Engineer: The target is a type II toxin-antitoxin system RelE/ParE family toxin from the Terrabacteria group, possibly just one domain of it: MLLTYRVENANRRVEKQILRLPRQVRNRVARAILELETNPRPHRCKKLVDDIYRVRVGRYRVIYKIFDSEKLVLIGKVARRSEDTYSDIKELF

The starting binder is a nanobody, numbered sequentially along its chain: EVQLVESGGGVVQPGGSLRLSCVASRIIVRLYNMAWYRQTPGNQRDWLATISFRDRTNYADSVKGRFTVSRDNAKNTVYLQMNSLRPEDTALYYCRDLNREYWGQGTLVTVSS

Predicted complex (target, then binder):
Amino acid sequence: MLLTYRVENANRRVEKQILRLPRQVRNRVARAILELETNPRPHRCKKLVDDIYRVRVGRYRVIYKIFDSEKLVLIGKVARRSEDTYSDIKELF
Amino acid sequence: EVQLVESGGGVVQPGGSLRLSCVASRIIVRLYNMAWYRQTPGNQRDWLATISFRDRTNYADSVKGRFTVSRDNAKNTVYLQMNSLRPEDTALYYCRDLNREYWGQGTLVTVSS
């Protein structure tokens, strides 16, 4: 039986971040997010804090939280790498 | 402080139905991803169903087709409709705000003849 995670956007802000991406970037981000369904910790991911991780997609980052027992991933932010701030990462969700 | 209060549990015969309610305060359920879990003694809490802020629903295989999660934003309430109940559905049922990691106190469901 395959281990599959469900992926959800954390809130409306994330949804808008994805929709505002240029089409080619949006397609690549969508593909990367779909890959999290079968592998929430791909080789290229980085653990940021607690159960919060990041993957890069070109010049963009996808910040997400993993709920292993629930088989769930919440997407907390999609933004360009240069827009990284030191704000409270937990408030993204 | 955020509070989630579950209700609607009780004793029911196999094959019966119950509707659980989770009333929230100090959060607006429409803005967040909400979920239902259950727990039996000595075991971890099992995820059952999620309703996203866009009303997208997902279910654990064990309850798919029998349980339905829904939301009434006017009442700030999340529901779990449970049909075709079985003895193995006996558990303490919890509502959870997945974004902010808040949990309710639970409501007990007992399925027995």

Where do they meet?

Analyst: The site includes the target's strand residues Arg6, Glu8, Asn9, Lys65, Phe67, Leu72 and Leu74, loop residues Ala10, Asn11 and Phe93, and helical residues Arg12, Glu15 and Glu70. All three binder CDR loops face it, and framework residues Tyr37 and Trp47 rest against the target's Glu70. Every structure and binding effect here is computed, not measured.

Engineer: Is F53P, in the binder's CDR2, harmful or helpful?

Analyst: Harmful, by prediction. The binder's Phe53 lies across the target's Asn9, Ala10, Asn11 and Arg12. With proline, the binder has no reliable placement. Proline offers less surface and constrains the backbone, and either could matter.

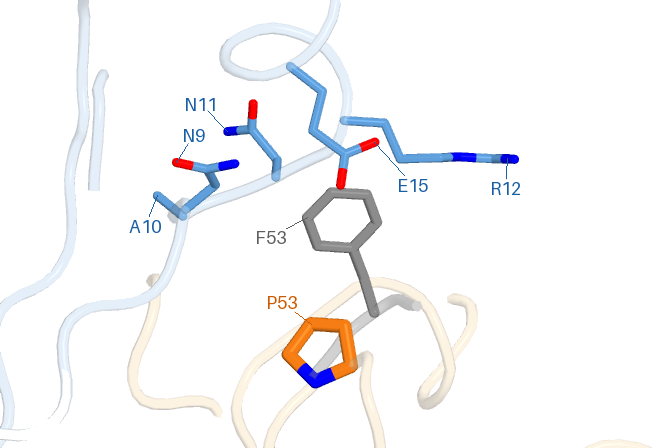
Close-up of F53P near the target's Asn9 to Arg12 and Glu15, with the old side chain gray, the new one orange and target residues blue. Only one of the repeated predictions is pictured each time, with dashes for its possible hydrogen bonds; only those that persist from model to model count as bonds in the text.

Engineer: Is F53H likely to hurt the interaction?

Analyst: Yes, it likely hurts, and the modelled position is again uncertain. Histidine keeps a flat ring, but a smaller, more polar one. The stretch from the target's Asn9 to Arg12 may prefer phenylalanine's broader face.

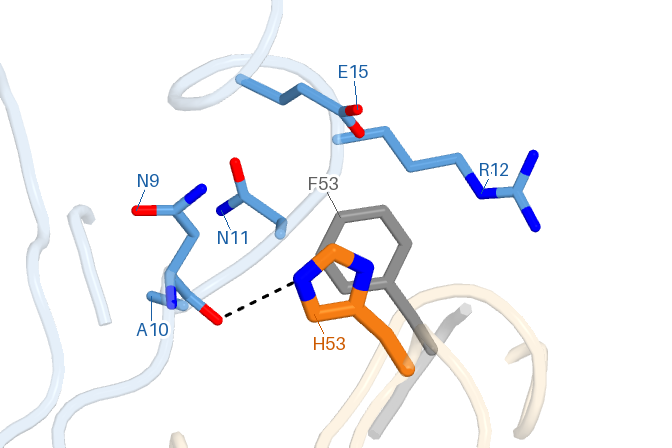
Close-up of F53H with the target's Asn9 to Arg12 and Glu15.

Engineer: If the binder carried Y59F and E101P, would its binding get stronger?

Analyst: No, it is predicted to weaken, with no dependable arrangement for the complex. The binder's Tyr59, in CDR2, has no steady target contact, while Glu101, in CDR3, forms a salt bridge with the target's Lys65. One change removes a hydroxyl, and the other removes a charge and stiffens the backbone. This trial cannot separate their effects.

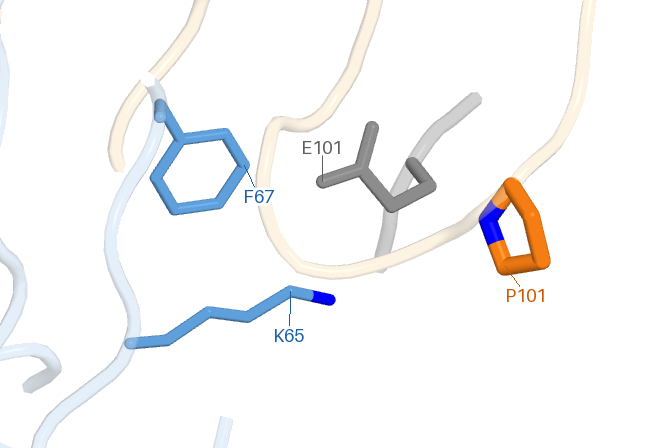
Close-up of E101P with the target's Lys65 and Phe67.

Engineer: Is R56Y together with R96I harmful or helpful?

Analyst: Harmful, the predictions say. The binder's Arg56, in CDR2, pairs with the target's Glu8. Arg96, in CDR3, pairs with the target's Glu70 and leans on Phe67. The variant cannot be placed with confidence. Neither replacement can form a salt bridge, a plausible cause, though neither can be singled out.

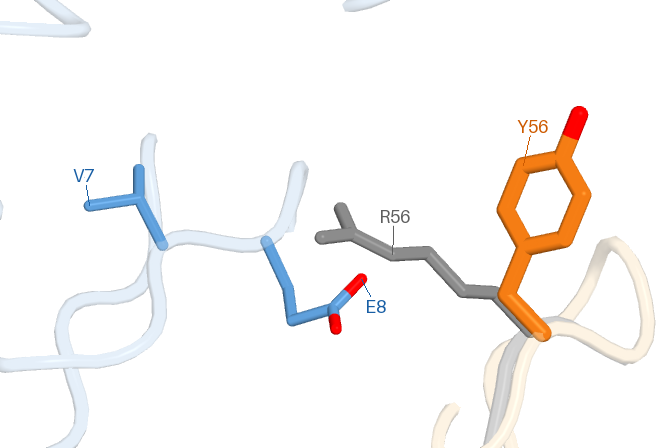
Close-up of R56Y with the target's Val7 and Glu8.

Engineer: Would F53L hurt the interaction?

Analyst: Yes, it is expected to, and no clear binding geometry emerges. Leucine keeps the hydrophobic character of the binder's Phe53 but lacks its ring. I infer that covering the target's Asn9 to Arg12 takes a broad, flat shape as well.

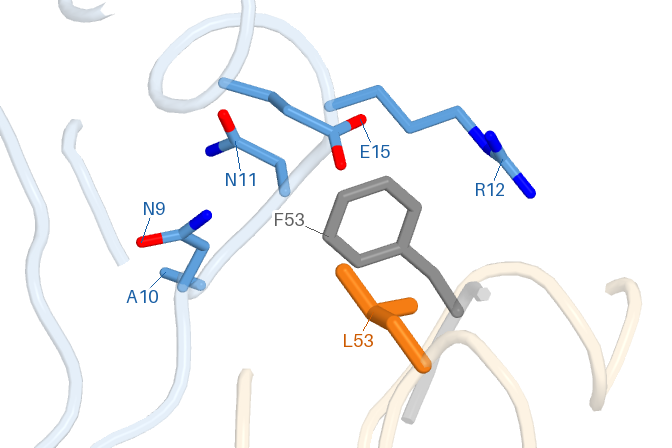
Close-up of F53L with the target's Asn9 to Arg12 and Glu15.

Engineer: With R96L alone, would binding get stronger?

Analyst: No, predicted binding weakens, and the binder's position becomes doubtful. Leucine could in principle lie against the target's Phe67, as the binder's Arg96 does, but it cannot pair with Glu70. Nonpolar contact alone seems insufficient here.

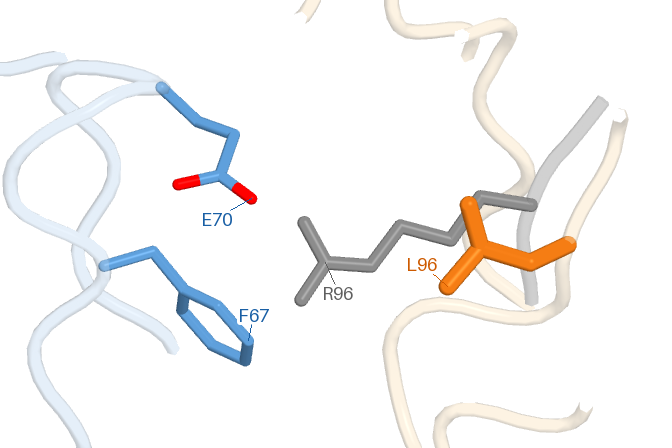
Close-up of R96L with the target's Phe67 and Glu70.

Engineer: Is R96K harmful or helpful?

Analyst: Apparently harmful, with no trustworthy model of the complex. Lysine keeps the positive charge, so charge alone seems insufficient too. Arginine's longer reach and flat guanidinium group may be what lets it engage both Glu70 and Phe67 on the target.

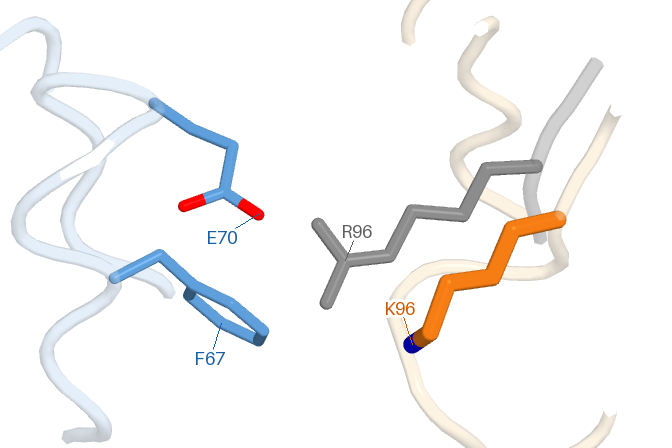
Close-up of R96K with the target's Phe67 and Glu70.

Engineer: Is E101G likely to hurt the interaction?

Analyst: No, it should help a great deal, and this becomes the best design so far. The salt bridge with the target's Lys65 disappears, and the binder's Gly101 makes no steady contact. However, the backbone of the binder's Asn99 now hydrogen bonds to Lys65, and Phe53 extends its packing to the target's Glu15. The binder's Asn33 loses its bond to the target's Asn9 backbone.

Glycine may let CDR3 settle more favorably, where proline would restrict it. The contacts only partly explain so large a gain, but the salt bridge appears dispensable.

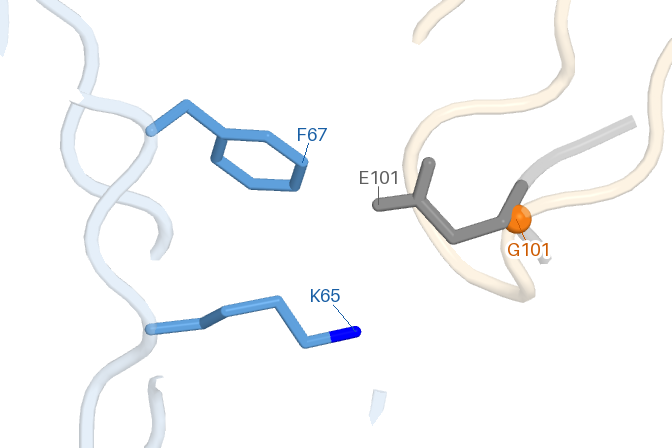
Close-up of E101G with the target's Lys65 and Phe67.

Engineer: If that design also carried R56H and N58D, would binding get stronger?

Analyst: No, predicted binding stays about the same, so neither change is kept. In CDR2, the binder's His56 still packs against the target's Glu8, but a hydrogen bond replaces the salt bridge. Asp58 keeps Asn58's contact with the target's Arg6 and adds a salt bridge to it. Losing one charge pair and gaining another may simply balance out.

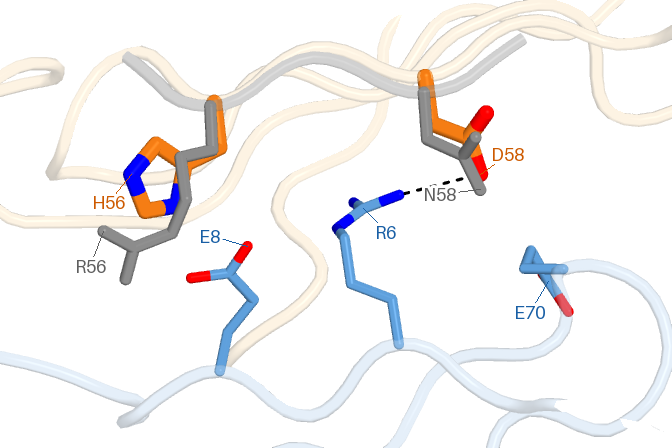
Close-up of R56H and N58D with the target's Arg6, Glu8 and Glu70.

Engineer: Is N99R, in CDR3, harmful or helpful?

Analyst: Very harmful, by prediction. The binder's Asn99 hydrogen bonds to the backbones of the target's Ala10 and Phe93, packs against Phe93, and reaches Lys65 through its own backbone. With arginine, no convincing complex emerges. A short amide can both donate and accept hydrogen bonds, and a long, charged side chain probably cannot fit the same space.

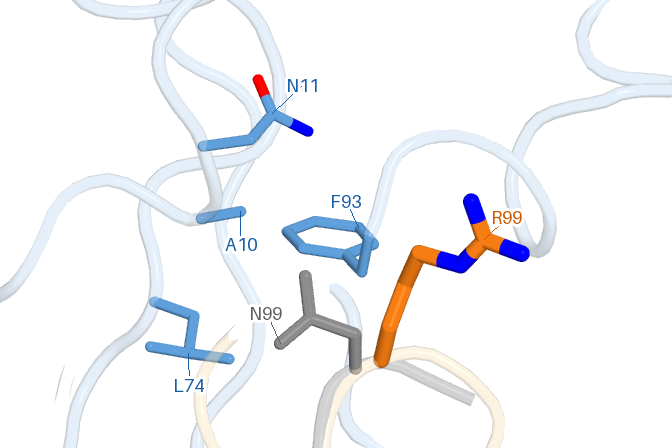
Close-up of N99R with the target's Ala10, Asn11, Leu74 and Phe93.

Engineer: Would N33H, in CDR1, hurt the interaction?

Analyst: No, it should help, and it joins E101G in the best design so far. The binder's Asn33 bonds to the target's Ala10 backbone and touches Leu74. His33 bonds to the Asn9 backbone instead and packs against Glu8, Ala10 and Leu74. The ring seems to fill this spot better while keeping a polar link, although the binder's Ser52 loses contact with Glu8.

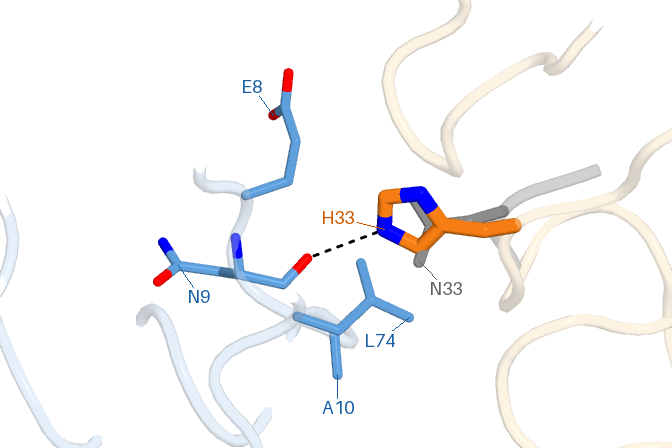
Close-up of N33H with the target's Glu8, Asn9, Ala10 and Leu74.

Engineer: With H33N and L98P, would binding get stronger?

Analyst: No, it is predicted to weaken sharply, leaving the binder's placement unresolved. H33N gives up the histidine's broader packing, and L98P replaces a CDR3 leucine that rests on the target's Phe67. Earlier designs are placed well with Asn33, so suspicion falls on the proline, though this pair does not isolate it.

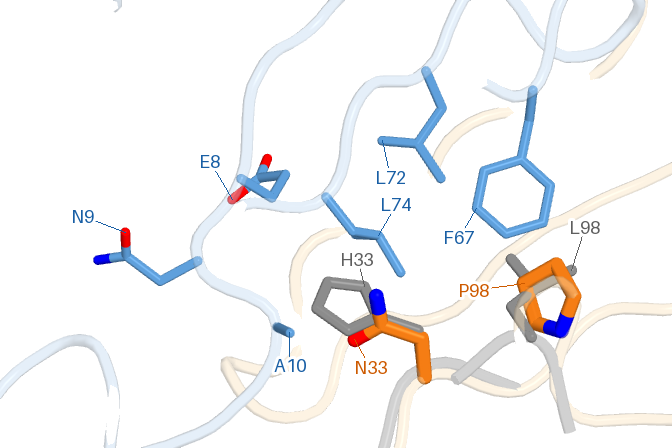
Close-up of H33N and L98P, laid onto the earlier design's pose, with the target's Glu8 to Ala10, Phe67, Leu72 and Leu74.

Engineer: Is F53H with L98F harmful or helpful?

Analyst: Very harmful, apparently, and the predicted geometry is unreliable. The binder's Phe53 now covers the target's Asn9 to Arg12 plus Glu15, and histidine there has already fared worse alone. Phenylalanine at the binder's position 98 might crowd the target's Phe67, but its share of the loss is unknown.

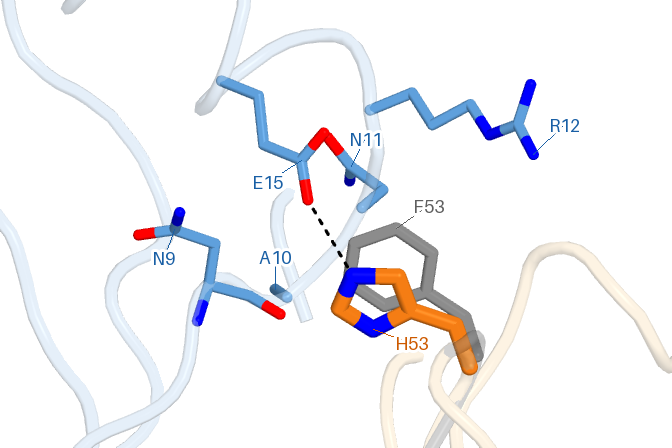
Close-up of F53H with the target's Asn9 to Arg12 and Glu15.

Engineer: Are H33N and F53Y together likely to hurt the interaction?

Analyst: Yes, they likely hurt it. The binder's Tyr53 keeps the packing along the target's Asn9 to Arg12 and hydrogen bonds to Glu15. Asn33 returns to its Ala10 backbone bond and Leu74 contact, giving up histidine's wider coverage. That reversal could account for the loss, so tyrosine's own effect remains open. Its preserved contacts fit a preference for a six-membered aromatic ring.

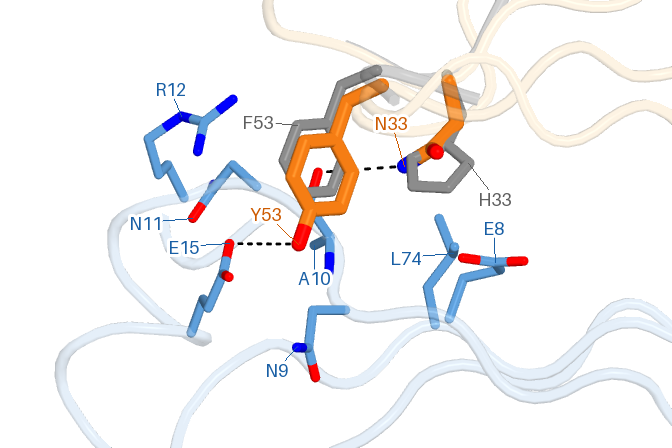
Close-up of H33N and F53Y with the target's Glu8 to Arg12, Glu15 and Leu74.

Engineer: If the binder carried L98W, would binding get stronger?

Analyst: No, it is expected to become much weaker, with no well-defined docking position. The binder's Leu98 makes a nonpolar contact with the target's Phe67. Tryptophan is also hydrophobic, but its rigid double ring is probably too bulky for that space.

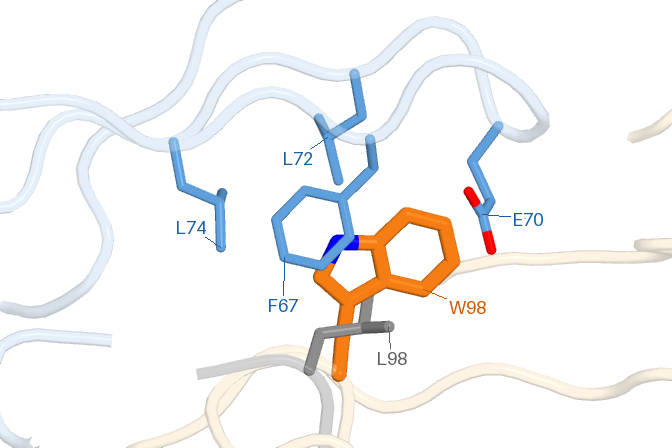
Close-up of L98W with the target's Phe67, Glu70, Leu72 and Leu74.

Engineer: Is L98P on its own harmful or helpful?

Analyst: Very harmful, by prediction, and again the binder cannot be located reliably. With His33 intact, proline alone is enough to cause a large loss. It may fall short of the target's Phe67 or distort CDR3. Since larger and smaller replacements both fare badly, leucine's particular shape seems to matter.

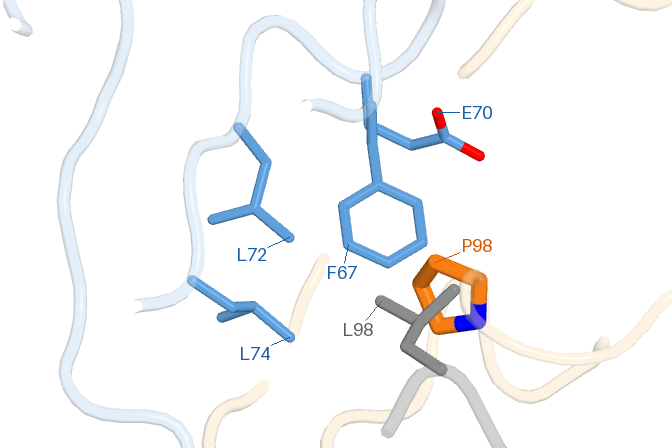
Close-up of L98P with the target's Phe67, Glu70, Leu72 and Leu74.

Engineer: Would R30S and R100K hurt the interaction?

Analyst: No, they should help, and both are kept in the best design so far. The binder's Arg30, in CDR1, sits near the target's Arg12, positive beside positive, whereas Ser30 makes no steady contact. In CDR3, Arg100 only grazes the target's Lys90, Glu91 and Phe93, and Lys100 brushes just Glu91 and Phe93. Relief of charge repulsion is a plausible reason, but neither change is tested alone.

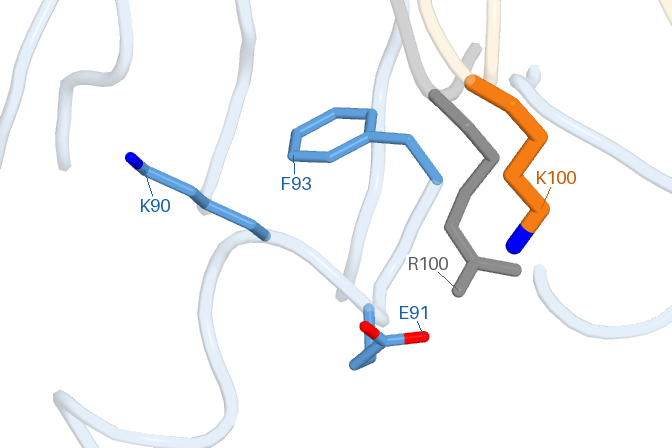
Close-up of R100K with the target's Lys90, Glu91 and Phe93.

Engineer: Which design is best overall?

Analyst: The one carrying R30S, N33H, R100K and E101G. It is predicted to bind far better than the start, with a confidently modelled interface. Its sequence is: EVQLVESGGGVVQPGGSLRLSCVASRIIVSLYHMAWYRQTPGNQRDWLATISFRDRTNYADSVKGRFTVSRDNAKNTVYLQMNSLRPEDTALYYCRDLNKGYWGQGTLVTVSS

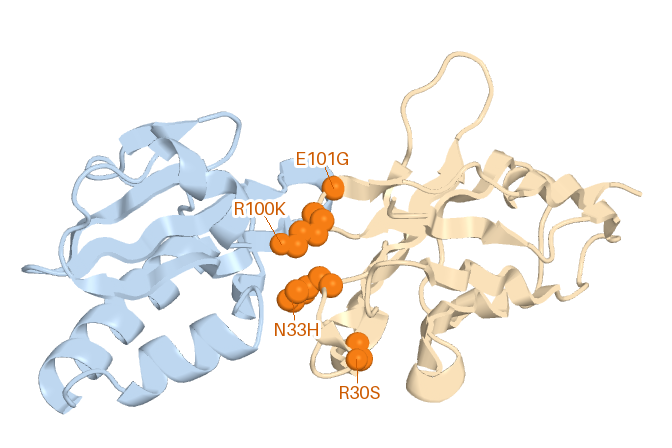
The whole final complex, with the target pale blue, the binder pale orange and side chains that differ from the start as orange spheres.

Engineer: What does this target want from a binder?

Analyst: The predictions favor close-fitting cover for the target's Glu8 to Arg12. On the binder, that means a hydrogen-bonding histidine ring at 33 and a broad aromatic at 53, with phenylalanine best supported. In CDR3, they favor arginine at 96 for the target's Glu70, leucine at 98 for Phe67, and asparagine's compact amide at 99 for the Ala10 and Phe93 backbones.

The binder's Tyr37 and Trp47 also meet Glu70, and Arg54 pairs with Glu15, though no trial varies them. Binder positions 56 and 58 tolerate at least one other polar pairing with the target's Glu8 and Arg6. Glycine is favored at 101, even at the cost of a salt bridge, and serine at 30 with lysine at 100 is favored as a pair.

The predictions argue against proline, histidine or leucine at 53, leucine or even lysine at 96, proline or tryptophan at 98, and arginine at 99. More tentatively, they argue against a positive charge at 30, beside the target's Arg12.